Substitutions in a nanobody designed against a KTSC domain

The target is a KTSC domain-containing protein from Sphingosinicella humi: MPPEVEFPDSTAVARAAYRPGDCVLDLWWRQDDGDRTGRRYRYFDVPKAKYCELLAVHRAGGSVGEFCNREIKSHFDYAPAEED

The starting nanobody, numbered sequentially along its chain, is: QVQLQESGGGLVQPGGSLRLSCAASGLTSDNYIIGWFRQAPGKEREFVAMIILSSRATDYADSVKGRFTISRDNGKNTVYLQMDSLKPEDTAVYYCAARKLGHHQVTDPSNYNSWGQGTQVTVSS

Predicted structure:
Amino acid sequence: MPPEVEFPDSTAVARAAYRPGDCVLDLWWRQDDGDRTGRRYRYFDVPKAKYCELLAVHRAGGSVGEFCNREIKSHFDYAPAEED
Amino acid sequence: QVQLQESGGGLVQPGGSLRLSCAASGLTSDNYIIGWFRQAPGKEREFVAMIILSSRATDYADSVKGRFTISRDNGKNTVYLQMDSLKPEDTAVYYCAARKLGHHQVTDPSNYNSWGQGTQVTVSS
């Protein structure tokens, strides 16, 4: 399992994990208010630079959910993934 | 216009192997996803595996992980599904399907707009 980054302040995305060798970004989307786990989606062909942008938004206190909706969900094909 | 032709189906014993081929023509670029789906009698068409032609990224249904391998021929637009350790529950008509890259769920057959006619795979003793 690649390292996960948690987003406790995001109402939309609980955490992310990125596999740079495969260019796969996992995002856990919260299904309702208070959902600590989220549902995992696997996004294909996500460049490492795009993941670095996500982390930079997080570190700057910006909206991770807004970034992921704008920059990830609307640009990359994906599959739902079951938890390991 | 994208056209797809499956081949390689047949009858095989449990534990056996089969290799399906999907010959694609009319692709305007490598910006396509080729997926394999299967449909058993009385069931809905279900996702098996997919490959993005440009990056060769792949994904598999949980029921086939570790047993099936999707790949692309270096000779361009032929995609293979190598099926090992076959089980009776793998019996189905197997379809290949294609669509352009986008931002959609790769496992949903409704997102694919080009389909082959199917090839029967039967796993029985």

All structures and outcomes described here come from computer prediction, and none has been measured experimentally.

The first mutant changes the binder's CDR3: His103 to Asp, Gln105 to Tyr and Val106 to Leu. His103 lies against target Ser74, His75 and Phe76, Gln105 against Tyr78 and Pro80, and Val106 against Phe44 and Tyr78. The trio is predicted to impair binding severely. No reliable pose emerges, so the cause is unclear. The starting design remains the parent, which is replaced only when a mutant outranks it.

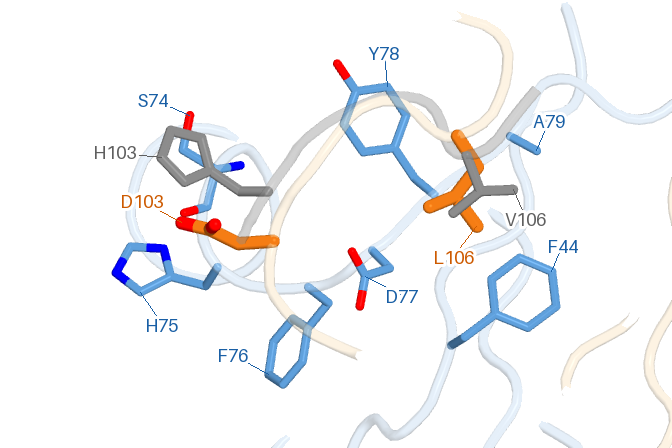
His103 to Asp and Val106 to Leu near target Phe44 and Ser74 through Ala79, with old side chains gray, new ones orange and target residues blue. Here and below, any dashes link polar atoms that lie close in one sampled model; the discussion ignores those that don't recur across predictions.

Next come Arg99 to Lys and Gln105 to Thr, replacing a salt bridge partner of target Asp77 and a neighbor of Tyr78 and Pro80. This mutant ranks better and becomes the parent. Lys99 keeps the bridge, and Thr105 adds a hydrogen bond to Tyr78's backbone, perhaps offsetting the one binder His103 loses to Asp77.

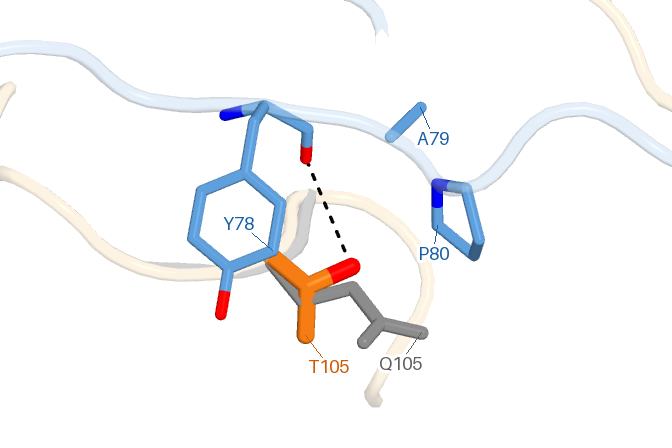
Gln105 to Thr beside target Tyr78, Ala79 and Pro80.

Another mutant combines Ile33 to Thr in CDR1, Thr58 to Trp in CDR2 and Val106 to Asn. Ile33 touches target Asp77, Thr58 grazes Phe44, and Val106 meets Phe44 and Tyr78. The modelled interaction gets much weaker, with no dependable pose. Polar Asn may suit that aromatic patch poorly.

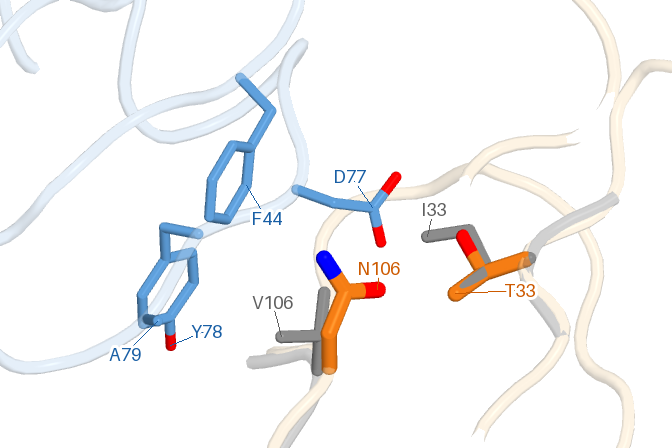
Val106 to Asn and Ile33 to Thr, overlaid on the parent's pose, near target Phe44, Asp77 and Tyr78.

Gly102 to Tyr and Thr105 to Gly alter residues that hydrogen-bond to target Asp77 and Tyr78, respectively. The pair is predicted to be very harmful. Tyr102 shifts to target His75, Gly105 scarcely reaches Tyr78, and binder His103 leaves Phe76. The lost hydrogen bonds probably loosen CDR3.

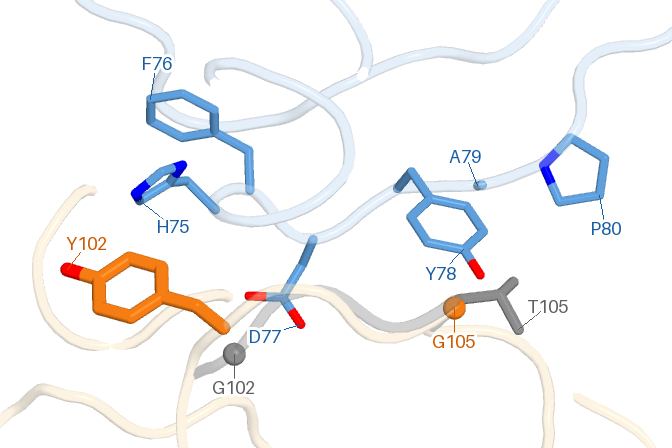
Gly102 to Tyr and Thr105 to Gly along target His75 through Pro80.

Ile52 to Glu, Ala57 to Ile and Gly102 to Met follow. Ile52 rests against target Phe44, Ala57 brushes Asp45, and Gly102 bonds to Asp77 through its backbone. This mutant ranks far worse and cannot be placed reliably. A carboxylate beside Phe44, with Asp45 nearby, is one plausible liability.

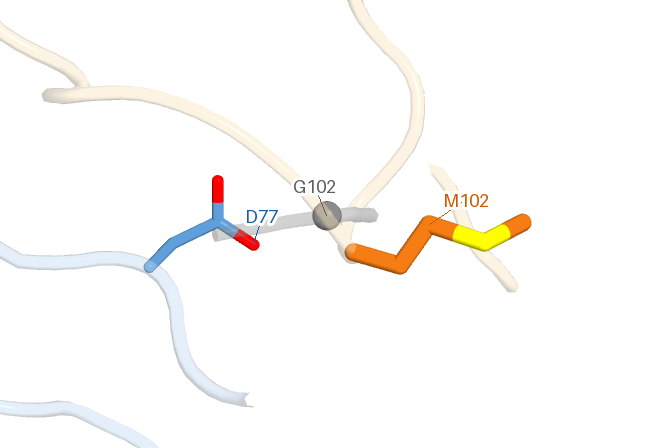
Gly102 to Met, overlaid on the parent's pose, beside target Asp77.

Within CDR3, Leu101 to Val accompanies His103 to Asn and Thr105 to Arg. Leu101 grazes target Asp77, His103 covers Ser74 through Phe76, and Thr105 bonds to Tyr78. The set is predicted to boost binding and is carried forward. Asn103 hydrogen-bonds to Ser74's backbone, while Arg105 spans Tyr78 and Pro80; either could help. Val101 stays peripheral, and binder Val106 trades Phe44 for Asp77.

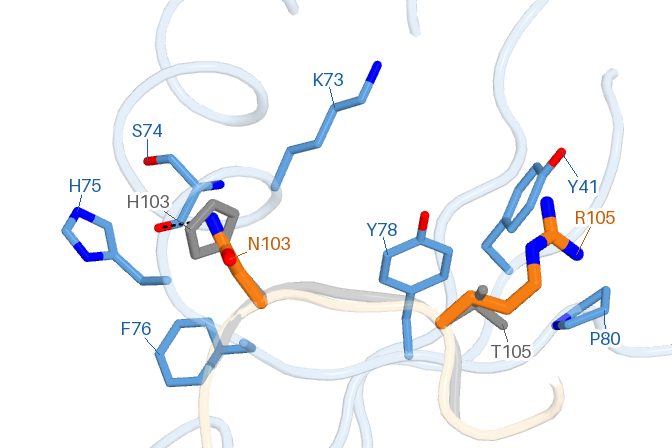
His103 to Asn and Thr105 to Arg near target Ser74, His75, Phe76, Tyr78 and Pro80.

Ser55 to Thr and Asn103 to His replace residues hydrogen-bonded to target Asp45 and Ser74, respectively. Together they are predicted to diminish binding sharply. Thr55 only skims Asp22 and Asp45, although His103 regains Phe76 and its backbone bond to Asp77. Losing the original hydrogen bonds without a replacement in CDR2 may be the cost.

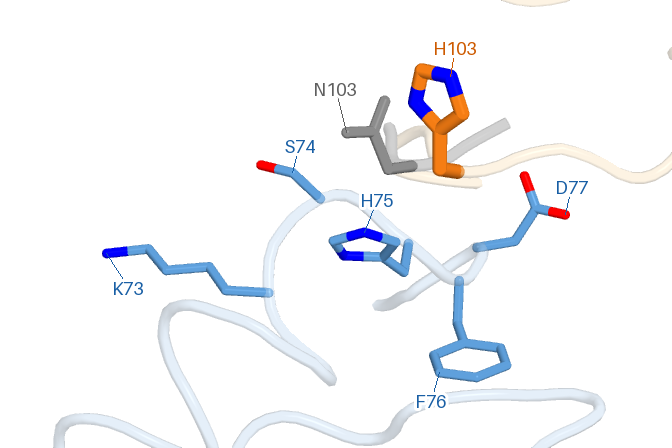
Asn103 to His beside target Lys73 through Asp77.

Now Ala57 to Gly joins Val101 to Phe and His104 to Phe. Ala57 and Val101 lightly touch target Asp45 and Asp77, respectively, while His104's backbone bonds to Asp77 and Tyr78. The mutant ranks much worse. With no trustworthy pose, contacts offer no explanation.

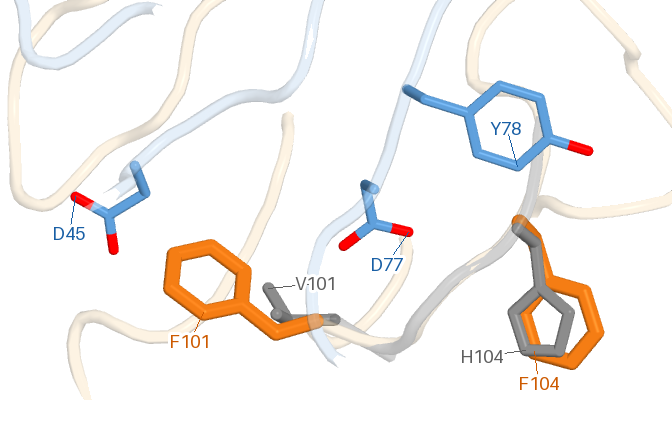
His104 to Phe and Val101 to Phe near target Asp45, Asp77 and Tyr78.

The next substitutions are Ile33 to Pro, Asn103 to Gln and Val106 to Ile. Ile33 meets target Asp77, Asn103 holds Ser74 and His75, and Val106 contacts Asp77 and Tyr78. The modelled interaction weakens greatly. Ile106 keeps the backbone bond to Tyr78, but Pro33 hardly reaches Asp77, Gln103 abandons Ser74 and His75, and binder Ser55 loses Asp45's hydrogen bond. These scattered losses probably add up.

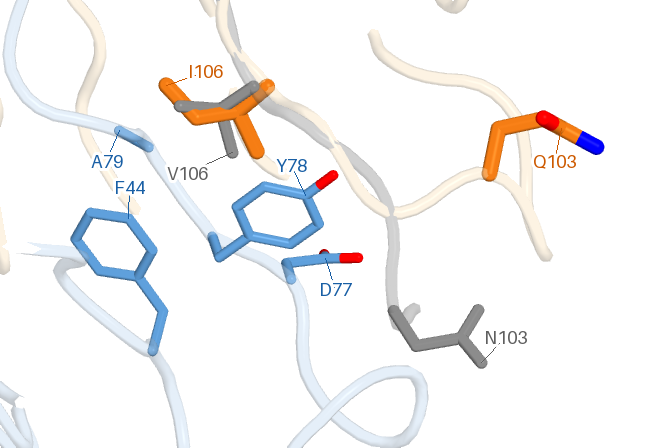
Asn103 to Gln and Val106 to Ile, with the parent overlaid on the new pose, near target Phe44 and Asp77 through Ala79.

Ala57 to Glu, Asp59 to Glu and Gly102 to Glu affect residues that respectively graze target Asp45, form a salt bridge with Arg42, and bond to Asp77. They are predicted to impair binding heavily, and no convincing pose appears. Repulsion of the added charges by Asp45 and Asp77 is a reasonable guess.

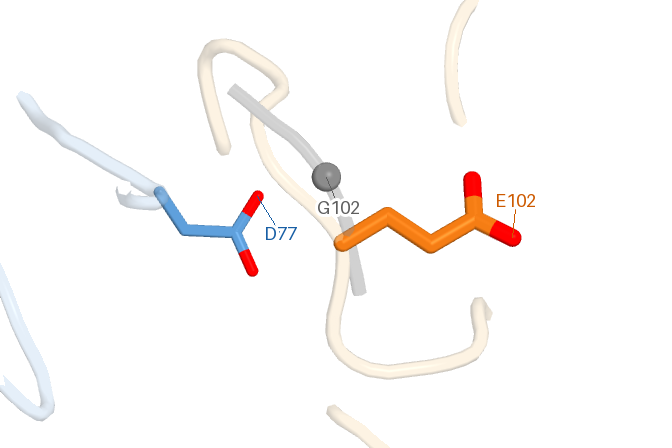
Gly102 to Glu beside target Asp77.

Thr58 to Ser changes a marginal neighbor of target Phe44, and Arg105 to Trp changes the side chain across Tyr78 and Pro80. This pair ranks far below the parent. Ser58 stays marginal, and Trp105 keeps both partners while adding Tyr41, so the contacts do not explain the drop.

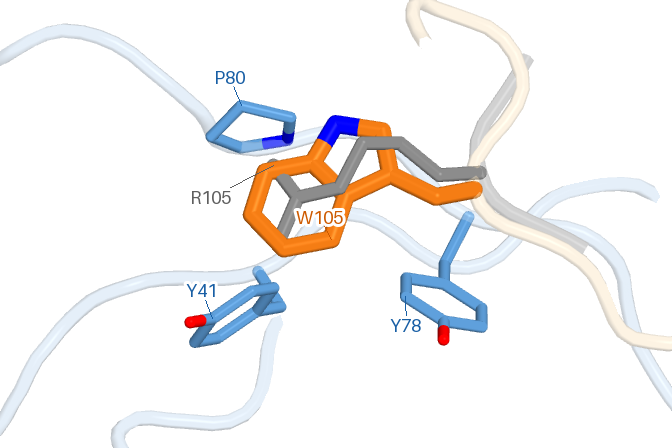
Arg105 to Trp among target Tyr41, Tyr78 and Pro80.

Ile33 to Phe, Met50 to Val and Gly102 to Lys come together. Ile33 and Gly102 contact target Asp77, and Met50 leans on Phe44. The combination is predicted to be harmless but no improvement, so the parent stays. Phe33 reaches Phe44 as Val50 withdraws, possibly compensating. Lys102 retains a backbone bond to Asp77, suggesting that glycine is not essential there.

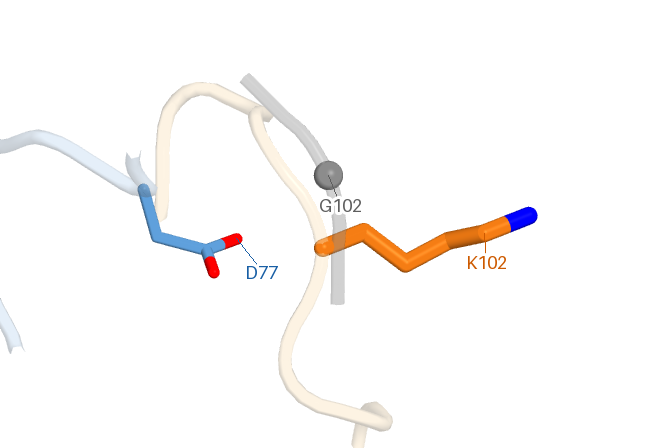
Gly102 to Lys beside target Asp77.

Ile33 to His and Met50 to Phe revisit those neighbors of target Asp77 and Phe44. The modelled interaction gets weaker. Phe50 keeps Phe44, but His33 leaves Asp77 to hydrogen-bond with Asp45, while binder Ser55 loses that partner and Asp59 leaves Phe44. The rearrangement may cost more than it supplies.

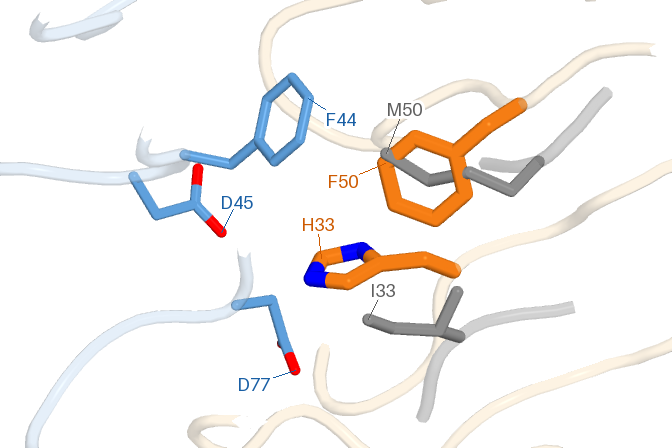
Ile33 to His and Met50 to Phe near target Phe44, Asp45 and Asp77.

Thr58 to Pro, Asp59 to Trp and Gly102 to Asn replace, in order, a light contact with target Phe44, the salt bridge partner of Arg42, and a neighbor of Asp77. They are predicted to be harmful. Pro58 and Asn102 preserve the old contacts. Trp59 spreads over Arg42, Phe44 and Ala79 but cannot pair charges, a likely drawback.

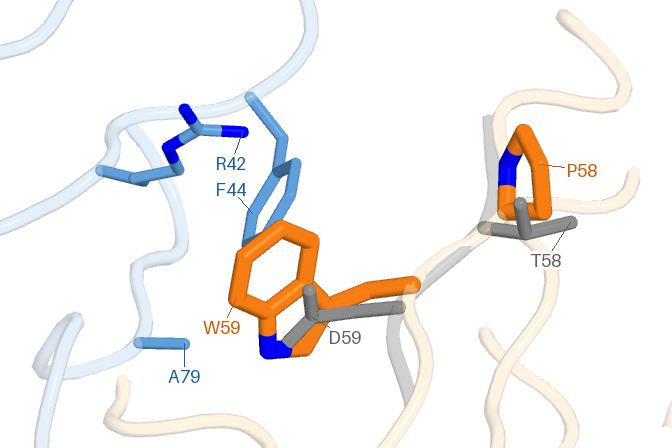
Asp59 to Trp and Thr58 to Pro near target Arg42, Phe44 and Ala79.

Ile52 to Pro is combined with Val106 to Ile and Thr107 to Ser. Ile52 contacts target Phe44, Val106 meets Asp77 and Tyr78, and Thr107 skims Ala79 and Pro80. The mutant ranks worse. Ile106 gains Phe44 and Ala79, but Ser107 has no stable partner and Pro52 leaves Phe44, perhaps weakening CDR2's hydrophobic hold.

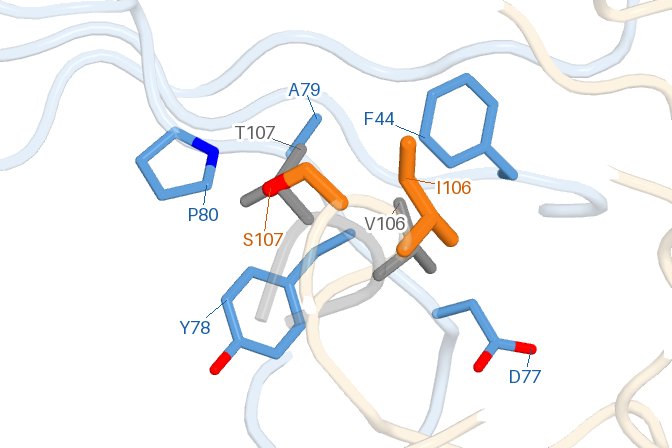
Val106 to Ile and Thr107 to Ser near target Phe44 and Asp77 through Pro80.

Asp59 to Tyr, Asn103 to Asp and Arg105 to Val change the partners of target Arg42, Ser74 and Pro80, respectively. The set is predicted to diminish binding. Tyr59 hydrogen-bonds to Pro80's backbone but forfeits the salt bridge, Asp103 lacks the bond to Ser74, and Val105 touches only Tyr78. Any of these losses could contribute.

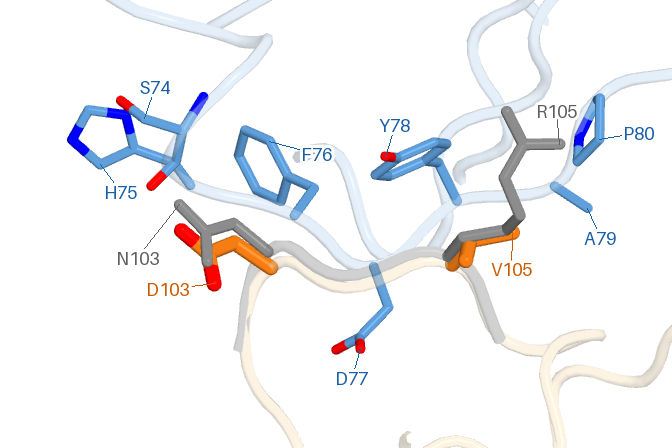
Asn103 to Asp and Arg105 to Val along target Ser74 through Pro80.

Ile52 to Val, at the contact with target Phe44, joins Ser55 to Thr and Asn103 to His, at the hydrogen bonds to Asp45 and Ser74. This mutant is predicted to improve binding and becomes the parent. Val52 keeps Phe44, Thr55 bonds to Asp22's backbone, and His103 regains Phe76. Binder Ala57 now contacts Asp22 and Phe44, and Asp59 adds a salt bridge to Arg40. The same mutant without Val52 ranked far worse, so valine makes the difference in this background, perhaps because its smaller size lets CDR2 settle closer.

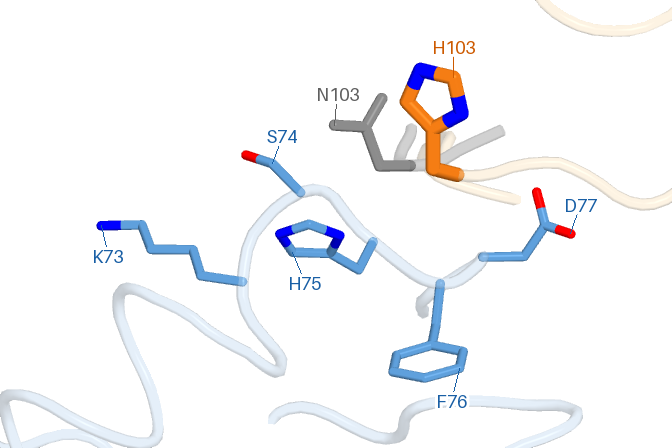
Asn103 to His next to target Lys73 through Asp77.

This last parent is the best design and ranks far better than the start, with a confidently predicted interface. Its net substitutions are Ile52 to Val, Ser55 to Thr, Arg99 to Lys, Leu101 to Val and Gln105 to Arg.

Its sequence is: QVQLQESGGGLVQPGGSLRLSCAASGLTSDNYIIGWFRQAPGKEREFVAMIVLSTRATDYADSVKGRFTISRDNGKNTVYLQMDSLKPEDTAVYYCAAKKVGHHRVTDPSNYNSWGQGTQVTVSS

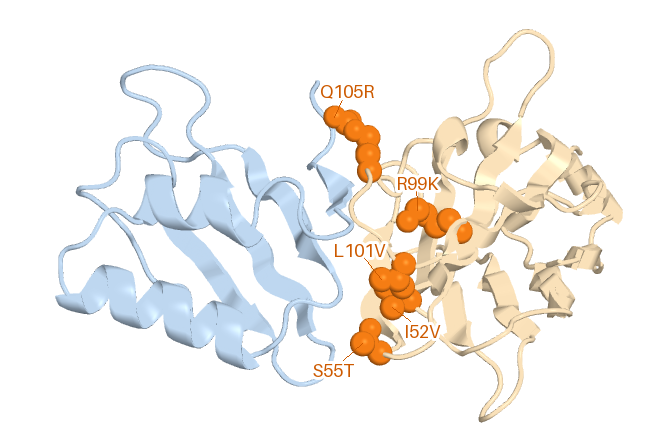
The final complex, with the target pale blue, the binder pale orange and side chains that differ from the start as orange spheres.

The predictions favor a CDR3 whose backbone, at 102 to 104 and 106, hydrogen-bonds to target Asp77 and Tyr78, with a positive residue at 99 pairing with Asp77. His or Asn at 103 suits target Ser74 and His75, depending on context, and Arg at 105 lies across Tyr78 and Pro80. Target Phe44 appears to want modest hydrophobic partners, such as the binder's Met50, Val52, Ala57 and Val106. Position 55 favors a small hydroxyl side chain able to reach Asp45 or Asp22, and Asp59 complements target Arg40 and Arg42.

The predictions argue against acidic residues near target Asp45 and Asp77, aromatics in place of binder Asp59, and loss of hydrophobic contact with Phe44. Because substitutions were made in groups, these preferences are inferences, and a substitution's predicted value can depend on its neighbors.